# A nanobody against an Actinoplanes 2'-5' RNA ligase

A valine on an otherwise largely polar stretch of helix marks this site on the 2'-5' RNA ligase from Actinoplanes. Glutamates and arginines lie nearby, and loop residues complete the surface. All structures and binding effects described here come from computation, not experiment.

Target sequence: MEPTHSALIVPVPEAEPAVADLRARLDRAASWGVPAHITVLYPFLPPAQLTPQVLAAIRLIAAGVPRFYLTLDRIGWFDDRVLWLSPSPAEPFRELTNRLAVRFPQTQPYEGEFADVIPHLTVGHDTPGLPEAAAQVQPLLPIRARVTSLRLIAGRREPGDSWHTLTDFPLG

Starting nanobody: EVQLVESGGGLVQAGGSLRLSCVASGIISDNYVMAWYRQPPGNERDWVATIYRDETSYADSVKGRFTVSRDNAKNTLYLQMNSLEPEDTATYYCWDRWSNIWGQGTLVTVSS

Structure prediction before any mutation:
Amino acid sequence: MEPTHSALIVPVPEAEPAVADLRARLDRAASWGVPAHITVLYPFLPPAQLTPQVLAAIRLIAAGVPRFYLTLDRIGWFDDRVLWLSPSPAEPFRELTNRLAVRFPQTQPYEGEFADVIPHLTVGHDTPGLPEAAAQVQPLLPIRARVTSLRLIAGRREPGDSWHTLTDFPLG
Amino acid sequence: EVQLVESGGGLVQAGGSLRLSCVASGIISDNYVMAWYRQPPGNERDWVATIYRDETSYADSVKGRFTVSRDNAKNTLYLQMNSLEPEDTATYYCWDRWSNIWGQGTLVTVSS
């Protein structure tokens, strides 16, 4: 089956020891095959529109943001329904999102969707067990990571392991 | 919380010009994406223009005729609309990506 959706993410493999088992139970994106990550822009363009010109534009934007270190140093919540880990610094993620959003205006959120304004690594959402997950993760913070690339992934929004990497774009 | 208030709409003849303003009541900066959208009567809301720092982008239908700009000292986003056509008739909204807040809109009517 052809992918229907795409996303730009920063994978955070350093977080996997702390969150992989939790995400497998608590995060729908894990059931779709998406690794532990910080979302930069989702939804991105439909996969049929991912032309060489689009890929070149993403590469240029990514190259304009220096590589950096982050620390996942705090637990956060959206509306008591989404448990996440907060990266510090947040500004490089916001810069990536803003540069991509102005270049790809088709990707603006619909009414009622979250803007991708607060960079975060989701642990789980809309399910029982989130307070227990928070208690389990808390003593494992801080988690240090290095961000070197922006990743384009594509898949379908349904159960199954359909999401996969299309391209990694080096940061500057 | 940011509130956005659009103004500057009105009735104008085809070929004319209008300048829309969007004043933010909270703190904004050039570090946020802002945009103009429009909703023609009986239609969906369409993207018009986006600005982030020194970068802008425009819908094909308005390129060369519309210019988006911002004045951070006044917390104001502008849309300069030139060579207006009847198809530009719509309620125009500003949008702030940071807060995901929309303004209430300002009506622009272009008569033939």
């Amino acid at each position: 089956m052809e992918p229907t959706h795409s996303a730009l993410i920063v994978p955070v493999p350093e977080a996997e020891p702390a969150v992989a088992d939790l995400r497998a139970r608590l995060d729908r994106a894990a059931s779709w095959g998406v690794p532990a990550h910080i979302t930069v822009l989702y939804p991105f363009l439909p996969p049929a529109q991912l032309t060489p010109q689009v890929l070149a534009a993403i590469r240029l934007i990514a190259a304009g943001v220096p590589r950096f270190y982050l620390t996942l140093d705090r637990i956060g919540w959206f509306d008591d329904r989404v448990l996440w880990l907060s990266p510090s610094p947040a500004e490089p993620f916001r810069e990536l999102t803003n540069r991509l959003a102005v270049r790809f205006p088709q990707t603006q959120p619909y009414e009622g969707e979250f803007a991708d304004v607060i960079p975060h690594l989701t642990v789980g959402h809309d399910t029982p067990g989130l307070p227990e997950a928070a208690a389990q993760v808390q003593p494992l913070l801080p988690i240090r990571a290095r961000v070197t690339s922006l990743r384009l992934i594509a898949g379908r929004r349904e159960p199954g392991d359909s999401w996969h990497t299309l391209t990694d774009f080096p940061l500057g | 919380e940011v509130q956005l208030v659009e103004s500057g709409g009105g009735l104008v003849q085809a070929g004319g010009s209008l300048r829309l303003s969007c004043v933010a009541s909270g703190i904004i900066s050039d570090n946020y994406v802002m945009a103009w959208y429009r909703q023609p009567p009986g239609n969906e809301r369409d993207w018009v223009a986006t600005i982030y720092r020194d970068e802008t982008s425009y819908a094909d239908s308005v390129k060369g005729r519309f210019t988006v700009s911002r004045d951070n000292a006044k917390n104001t986003l502008y849309l300069q609309m030139n060579s207006l056509e009847p198809e530009d008739t719509a309620t125009y909204y500003c949008w702030d990506r940071w807060s995901n807040i929309w303004g209430q809109g300002t009506l622009v009517t272009v008569s033939s």

Numbering is sequential along each chain, not by an antibody scheme. The binder's CDR2 meets the target helix from Glu95 to Val102, while CDR3 reaches the target's Pro109, Asp116 and Val117. Each variant is compared with the reference, the best design so far.

## Arg53→Phe

The binder's Arg53, in CDR2, forms a salt bridge with target Glu95 and lies near the like-charged Arg99. Introducing phenylalanine sharply decreases predicted affinity. No reliable pose emerges, probably because a bulky, uncharged ring suits this charged patch poorly.

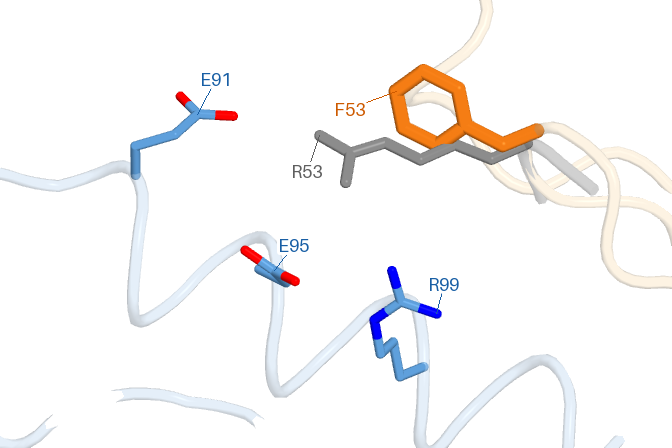
Arg53→Phe beside target Glu91, Glu95 and Arg99, with the old side chain gray, the new one orange and target residues blue. Only one of the repeated predictions is pictured each time, with dashes for its possible hydrogen bonds; the description keeps to bonds found in a majority of the models.

## Tyr52→His

The binder's Tyr52, in CDR2, hydrogen-bonds to target Glu95 and rests against Glu95, Asn98, Arg99 and Val102. What histidine does is greatly reduce modelled binding. The complex becomes uncertain; the smaller ring may be unable to cover the helix and reach the glutamate.

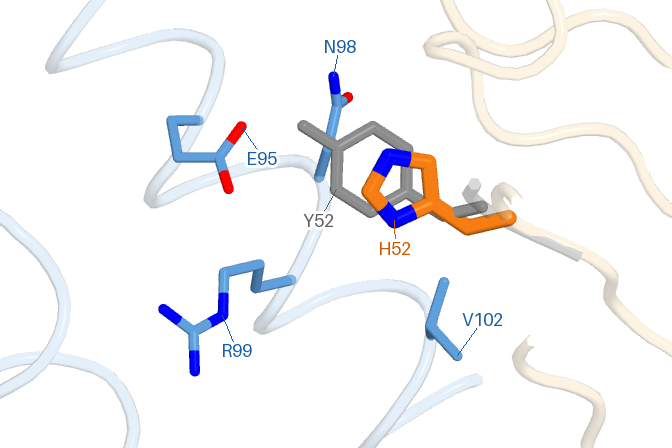
Tyr52→His with target Glu95, Asn98, Arg99 and Val102.

## Trp95→Asp

In CDR3, the binder's Trp95 lies against target Pro109. Compared with the reference, the aspartate variant shows a large predicted loss of affinity and has no dependable pose. Aromatic rings pair well with proline, and a small carboxylate likely cannot replace that nonpolar surface.

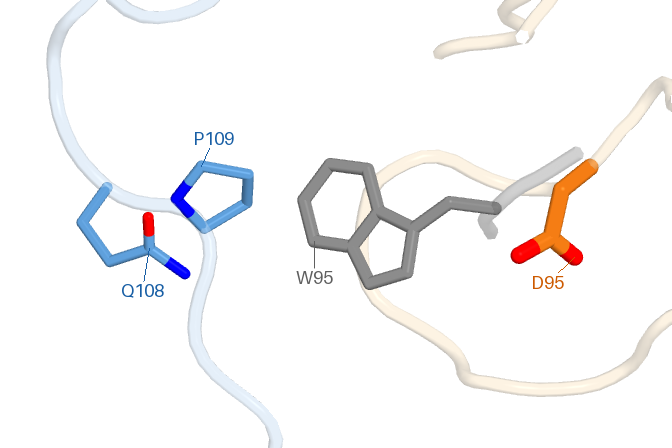
Trp95→Asp with target Gln108 and Pro109.

## Asn100→Val

The binder's Asn100, in CDR3, only grazes target Glu113. Introducing valine lowers computed affinity steeply and leaves the binding mode unresolved. So faint a contact does not explain this, though a branched side chain might disturb the loop's shape.

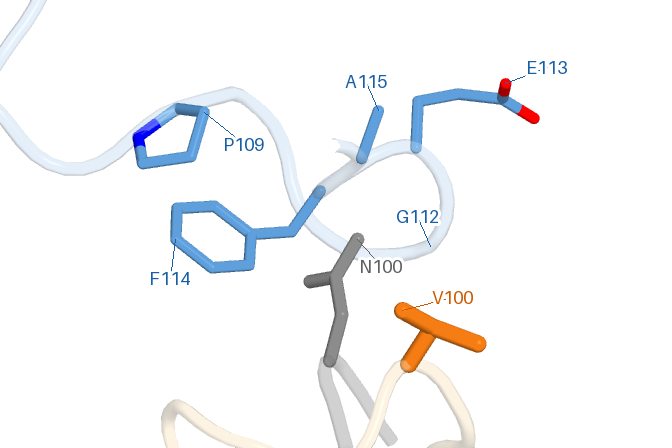
Asn100→Val with target Pro109, Gly112, Glu113, Phe114 and Ala115.

## Tyr52→Arg

The binder's Tyr52 spans the target helix from Glu95 to Val102. Arginine here greatly weakens predicted binding, and no convincing complex forms. Although it could pair with Glu95, it lacks the aromatic ring and would bring positive charge beside target Arg99.

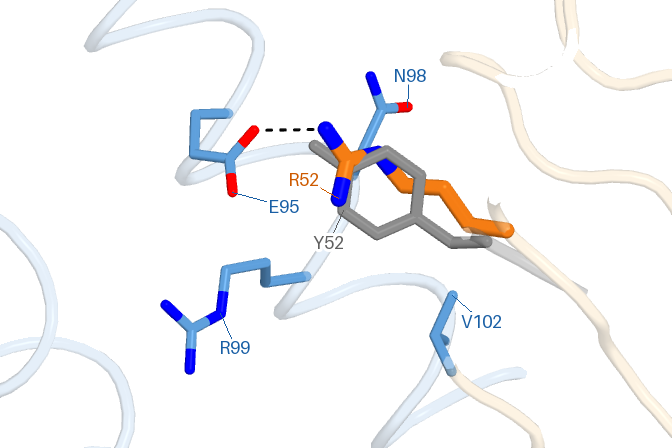
Tyr52→Arg with target Glu95, Asn98, Arg99 and Val102.

## Arg97→Lys

The binder's Arg97, in CDR3, contacts target Ala101 and Pro109 and forms a salt bridge with Asp116. Against the reference, the lysine variant shows a large gain in predicted affinity and becomes the new reference.

Lysine keeps the salt bridge, hydrogen-bonds to target Gln108 and packs against Val117. In the binder's framework, Tyr37 moves its contact from target Gln108 to Pro109, while CDR2's Ser57 gains packing against target Val102. The compact amine probably fits here better than a broad guanidinium group, letting its neighbors settle.

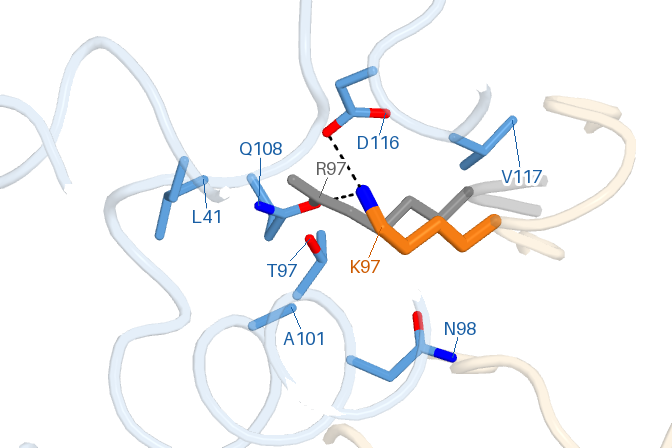
Arg97→Lys with target Leu41, Thr97, Asn98, Ala101, Gln108, Asp116 and Val117.

## Tyr52→Gln

In the new reference, the binder's Tyr52 retains its helix packing and its hydrogen bond to target Glu95. Introducing glutamine cuts expected affinity drastically, with no trustworthy pose. An amide can donate a hydrogen bond, so that ability alone seems insufficient without tyrosine's reach and flat face.

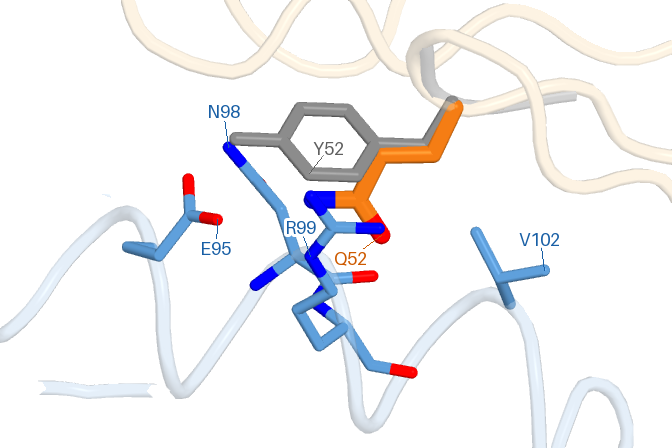
Tyr52→Gln laid onto the earlier design's pose, with target Glu95, Asn98, Arg99 and Val102.

## Ser57→Ile

The binder's Ser57, in CDR2, touches target Val102 and hydrogen-bonds to its backbone. The effect of isoleucine is a severe drop in modelled binding. The pose is uncertain, plausibly because this side chain cannot satisfy the target backbone, however attractive a hydrophobic pairing with valine looks.

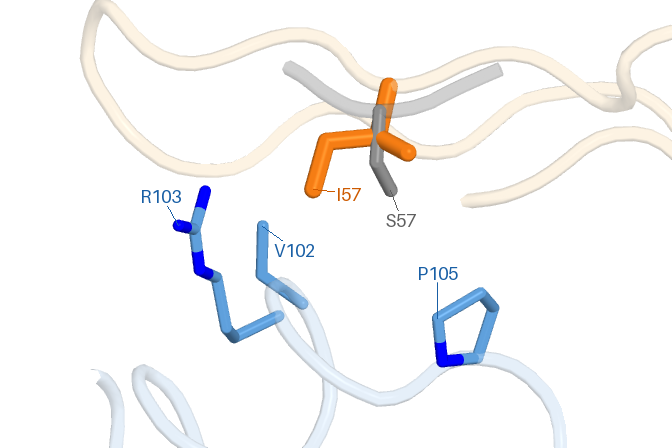
Ser57→Ile with target Val102, Arg103 and Pro105.

## Ser57→Asn

This mutation replaces the same binder serine, with its packing and backbone hydrogen bond at target Val102. Relative to the reference, the variant gains predicted affinity and is carried forward alongside Lys97. Asparagine preserves both interactions. The contacts alone do not account for the gain, but the longer polar side chain may offer better geometry.

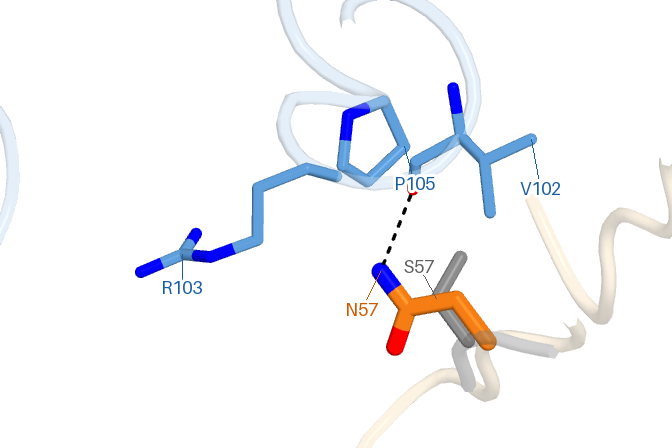
Ser57→Asn with target Val102, Arg103 and Pro105.

## Tyr32→Asn

In the reference, the binder's CDR1 residue Tyr32 leans on target Arg94 and Val117. Introducing asparagine leaves computed affinity about the same, so the reference stands. Asparagine merely brushes target Asn98, while binder Lys97 adds packing against target Gln108. The ring's contacts appear dispensable, or are offset by that adjustment.

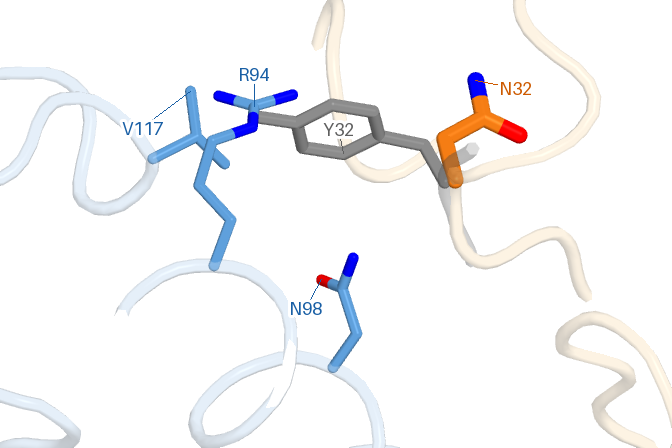
Tyr32→Asn with target Arg94, Asn98 and Val117.

## Arg53→Gly

The binder's Arg53 now forms salt bridges with target Glu91 and Glu95, still close to Arg99. Glycine reduces predicted binding and makes no stable target contact. Together with the larger loss for phenylalanine, this suggests that the salt bridges outweigh the nearby repulsion, and that misplaced bulk adds a further cost.

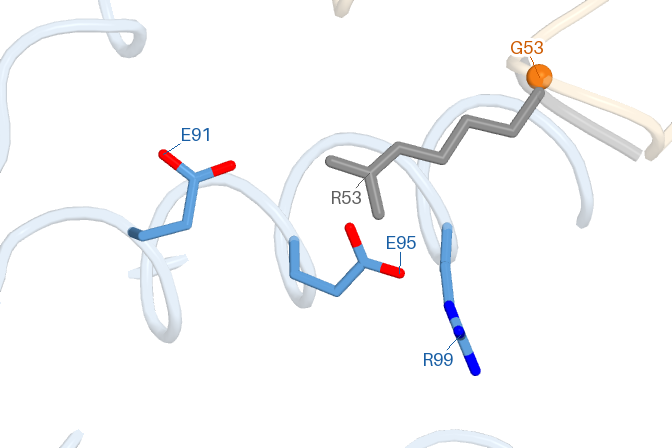
Arg53→Gly with target Glu91, Glu95 and Arg99.

## Tyr52→Ala

The binder's Tyr52 supplies both a ring against the target helix and a hydroxyl for Glu95. Compared with the reference, the alanine variant suffers a large loss of modelled affinity and lacks a credible pose. A methyl group offers little packing and no hydrogen bond, supporting the inference that this position needs both.

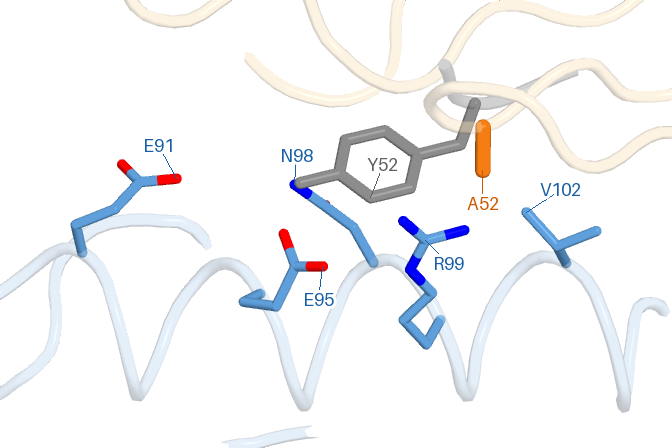
Tyr52→Ala laid onto the earlier design's pose, with target Glu91, Glu95, Asn98, Arg99 and Val102.

## Thr56→Ile

The binder's Thr56, in CDR2, has only marginal contact with target Val102. Introducing isoleucine greatly decreases predicted affinity. It makes no lasting target contact, and binder Asn57 loses its packing on Val102, although Lys97 gains some on target Gln108. The harm may be indirect, through a change in how CDR2 sits.

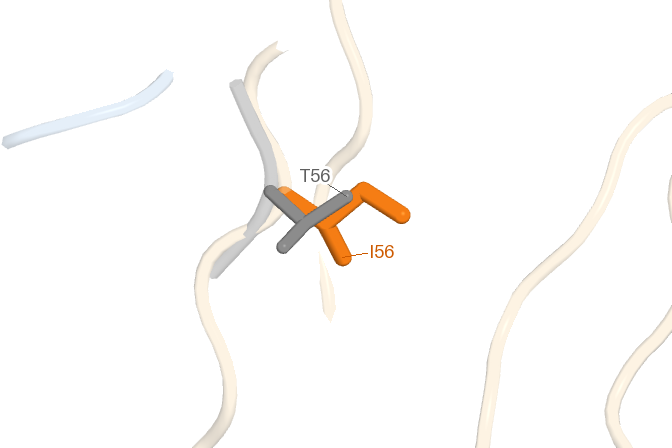
Thr56→Ile, with no target residue close enough to be drawn.

## Ile51→Phe

The binder's Ile51, also in CDR2, scarcely reaches target Val102. Phenylalanine reduces computed binding heavily, and the complex cannot be placed reliably. Target contacts offer no explanation. This position usually faces into the nanobody, where a larger ring could displace the adjacent Tyr52.

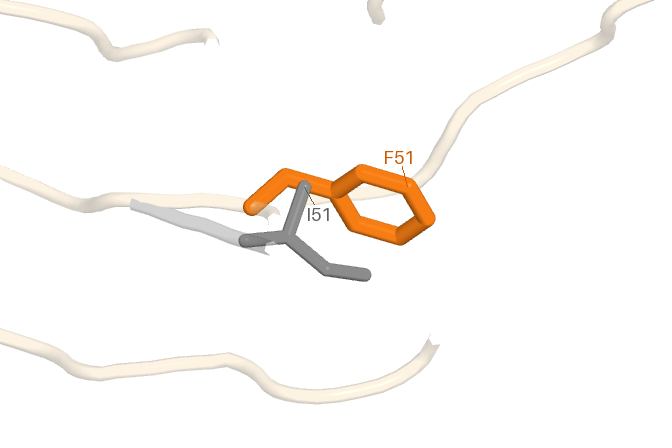
Ile51→Phe, with no target residue near enough to appear.

## Tyr32→Lys

The binder's Tyr32 sits against target Arg94 and Val117. Next to the reference, the lysine variant shows a loss of predicted affinity.

Lysine finds no steady partner, and the pose shifts. Binder Tyr37 and Trp95 lose target Pro109, and Lys97 loses its hydrogen bond to target Gln108. Binder Asn57 and Lys97 gain hydrogen bonds to the backbones of target Arg103 and Thr107, respectively, and binder Trp98 meets target Thr97. Since asparagine is tolerated, positive charge near Arg94 is a likelier cause than removal of the ring.

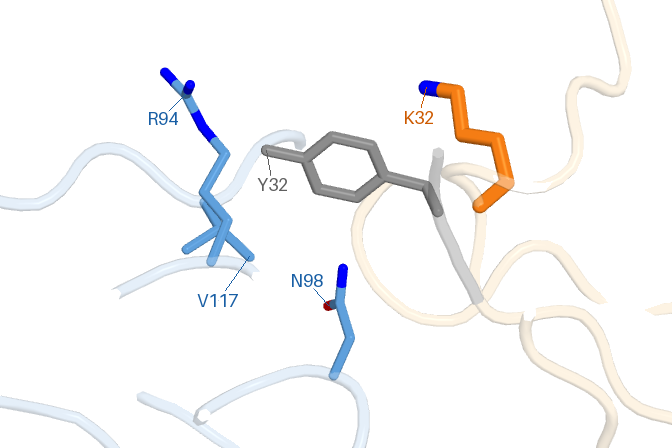
Tyr32→Lys with target Arg94, Asn98 and Val117.

## Glu55→Lys

The binder's Glu55, in CDR2, forms a salt bridge with target Arg99 and contacts Val102. Introducing lysine strongly decreases expected affinity and leaves the pose in doubt. Reversing the charge presumably turns attraction to Arg99 into repulsion.

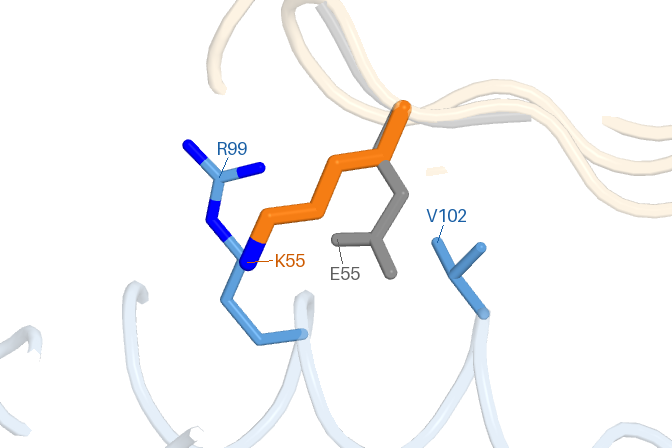
Glu55→Lys laid onto the earlier design's pose, with target Arg99 and Val102.

## Arg97→Lys + Ser57→Asn

The best design carries these two mutations. It has a confidently modelled interface and is predicted to bind far better than the starting nanobody.

Final sequence: EVQLVESGGGLVQAGGSLRLSCVASGIISDNYVMAWYRQPPGNERDWVATIYRDETNYADSVKGRFTVSRDNAKNTLYLQMNSLEPEDTATYYCWDKWSNIWGQGTLVTVSS

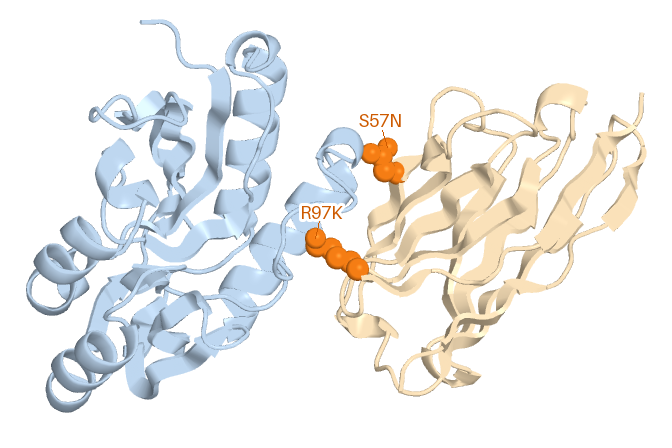
The whole final complex, with the target pale blue, the binder pale orange and the side chains that differ from the start as orange spheres.

## What this target wants

Along the target helix, the predictions favor tyrosine at binder position 52, combining broad packing with a hydrogen bond to Glu95. Around it they favor matched charges: arginine at binder position 53 for target Glu91 and Glu95, and glutamate at 55 for target Arg99, which binder Asp54 also engages. Position 57 suits a small polar side chain that can bond to the target's Val102 backbone, with asparagine preferred over serine.

At the target loops, they favor lysine over arginine at binder position 97, reaching Asp116 and Gln108, and tryptophan at binder position 95 against Pro109. Binder Tyr37, Trp47 and Trp98 add aromatic packing in the model, though none is tested by mutation.

The predictions argue against positive charge at binder positions 32 and 55, and against the hydrophobic replacements tried at 53 and 57. They also favor leaving binder Ile51, Thr56 and Asn100 alone: these hardly touch the target, yet the mutation tried at each carries a large computed cost.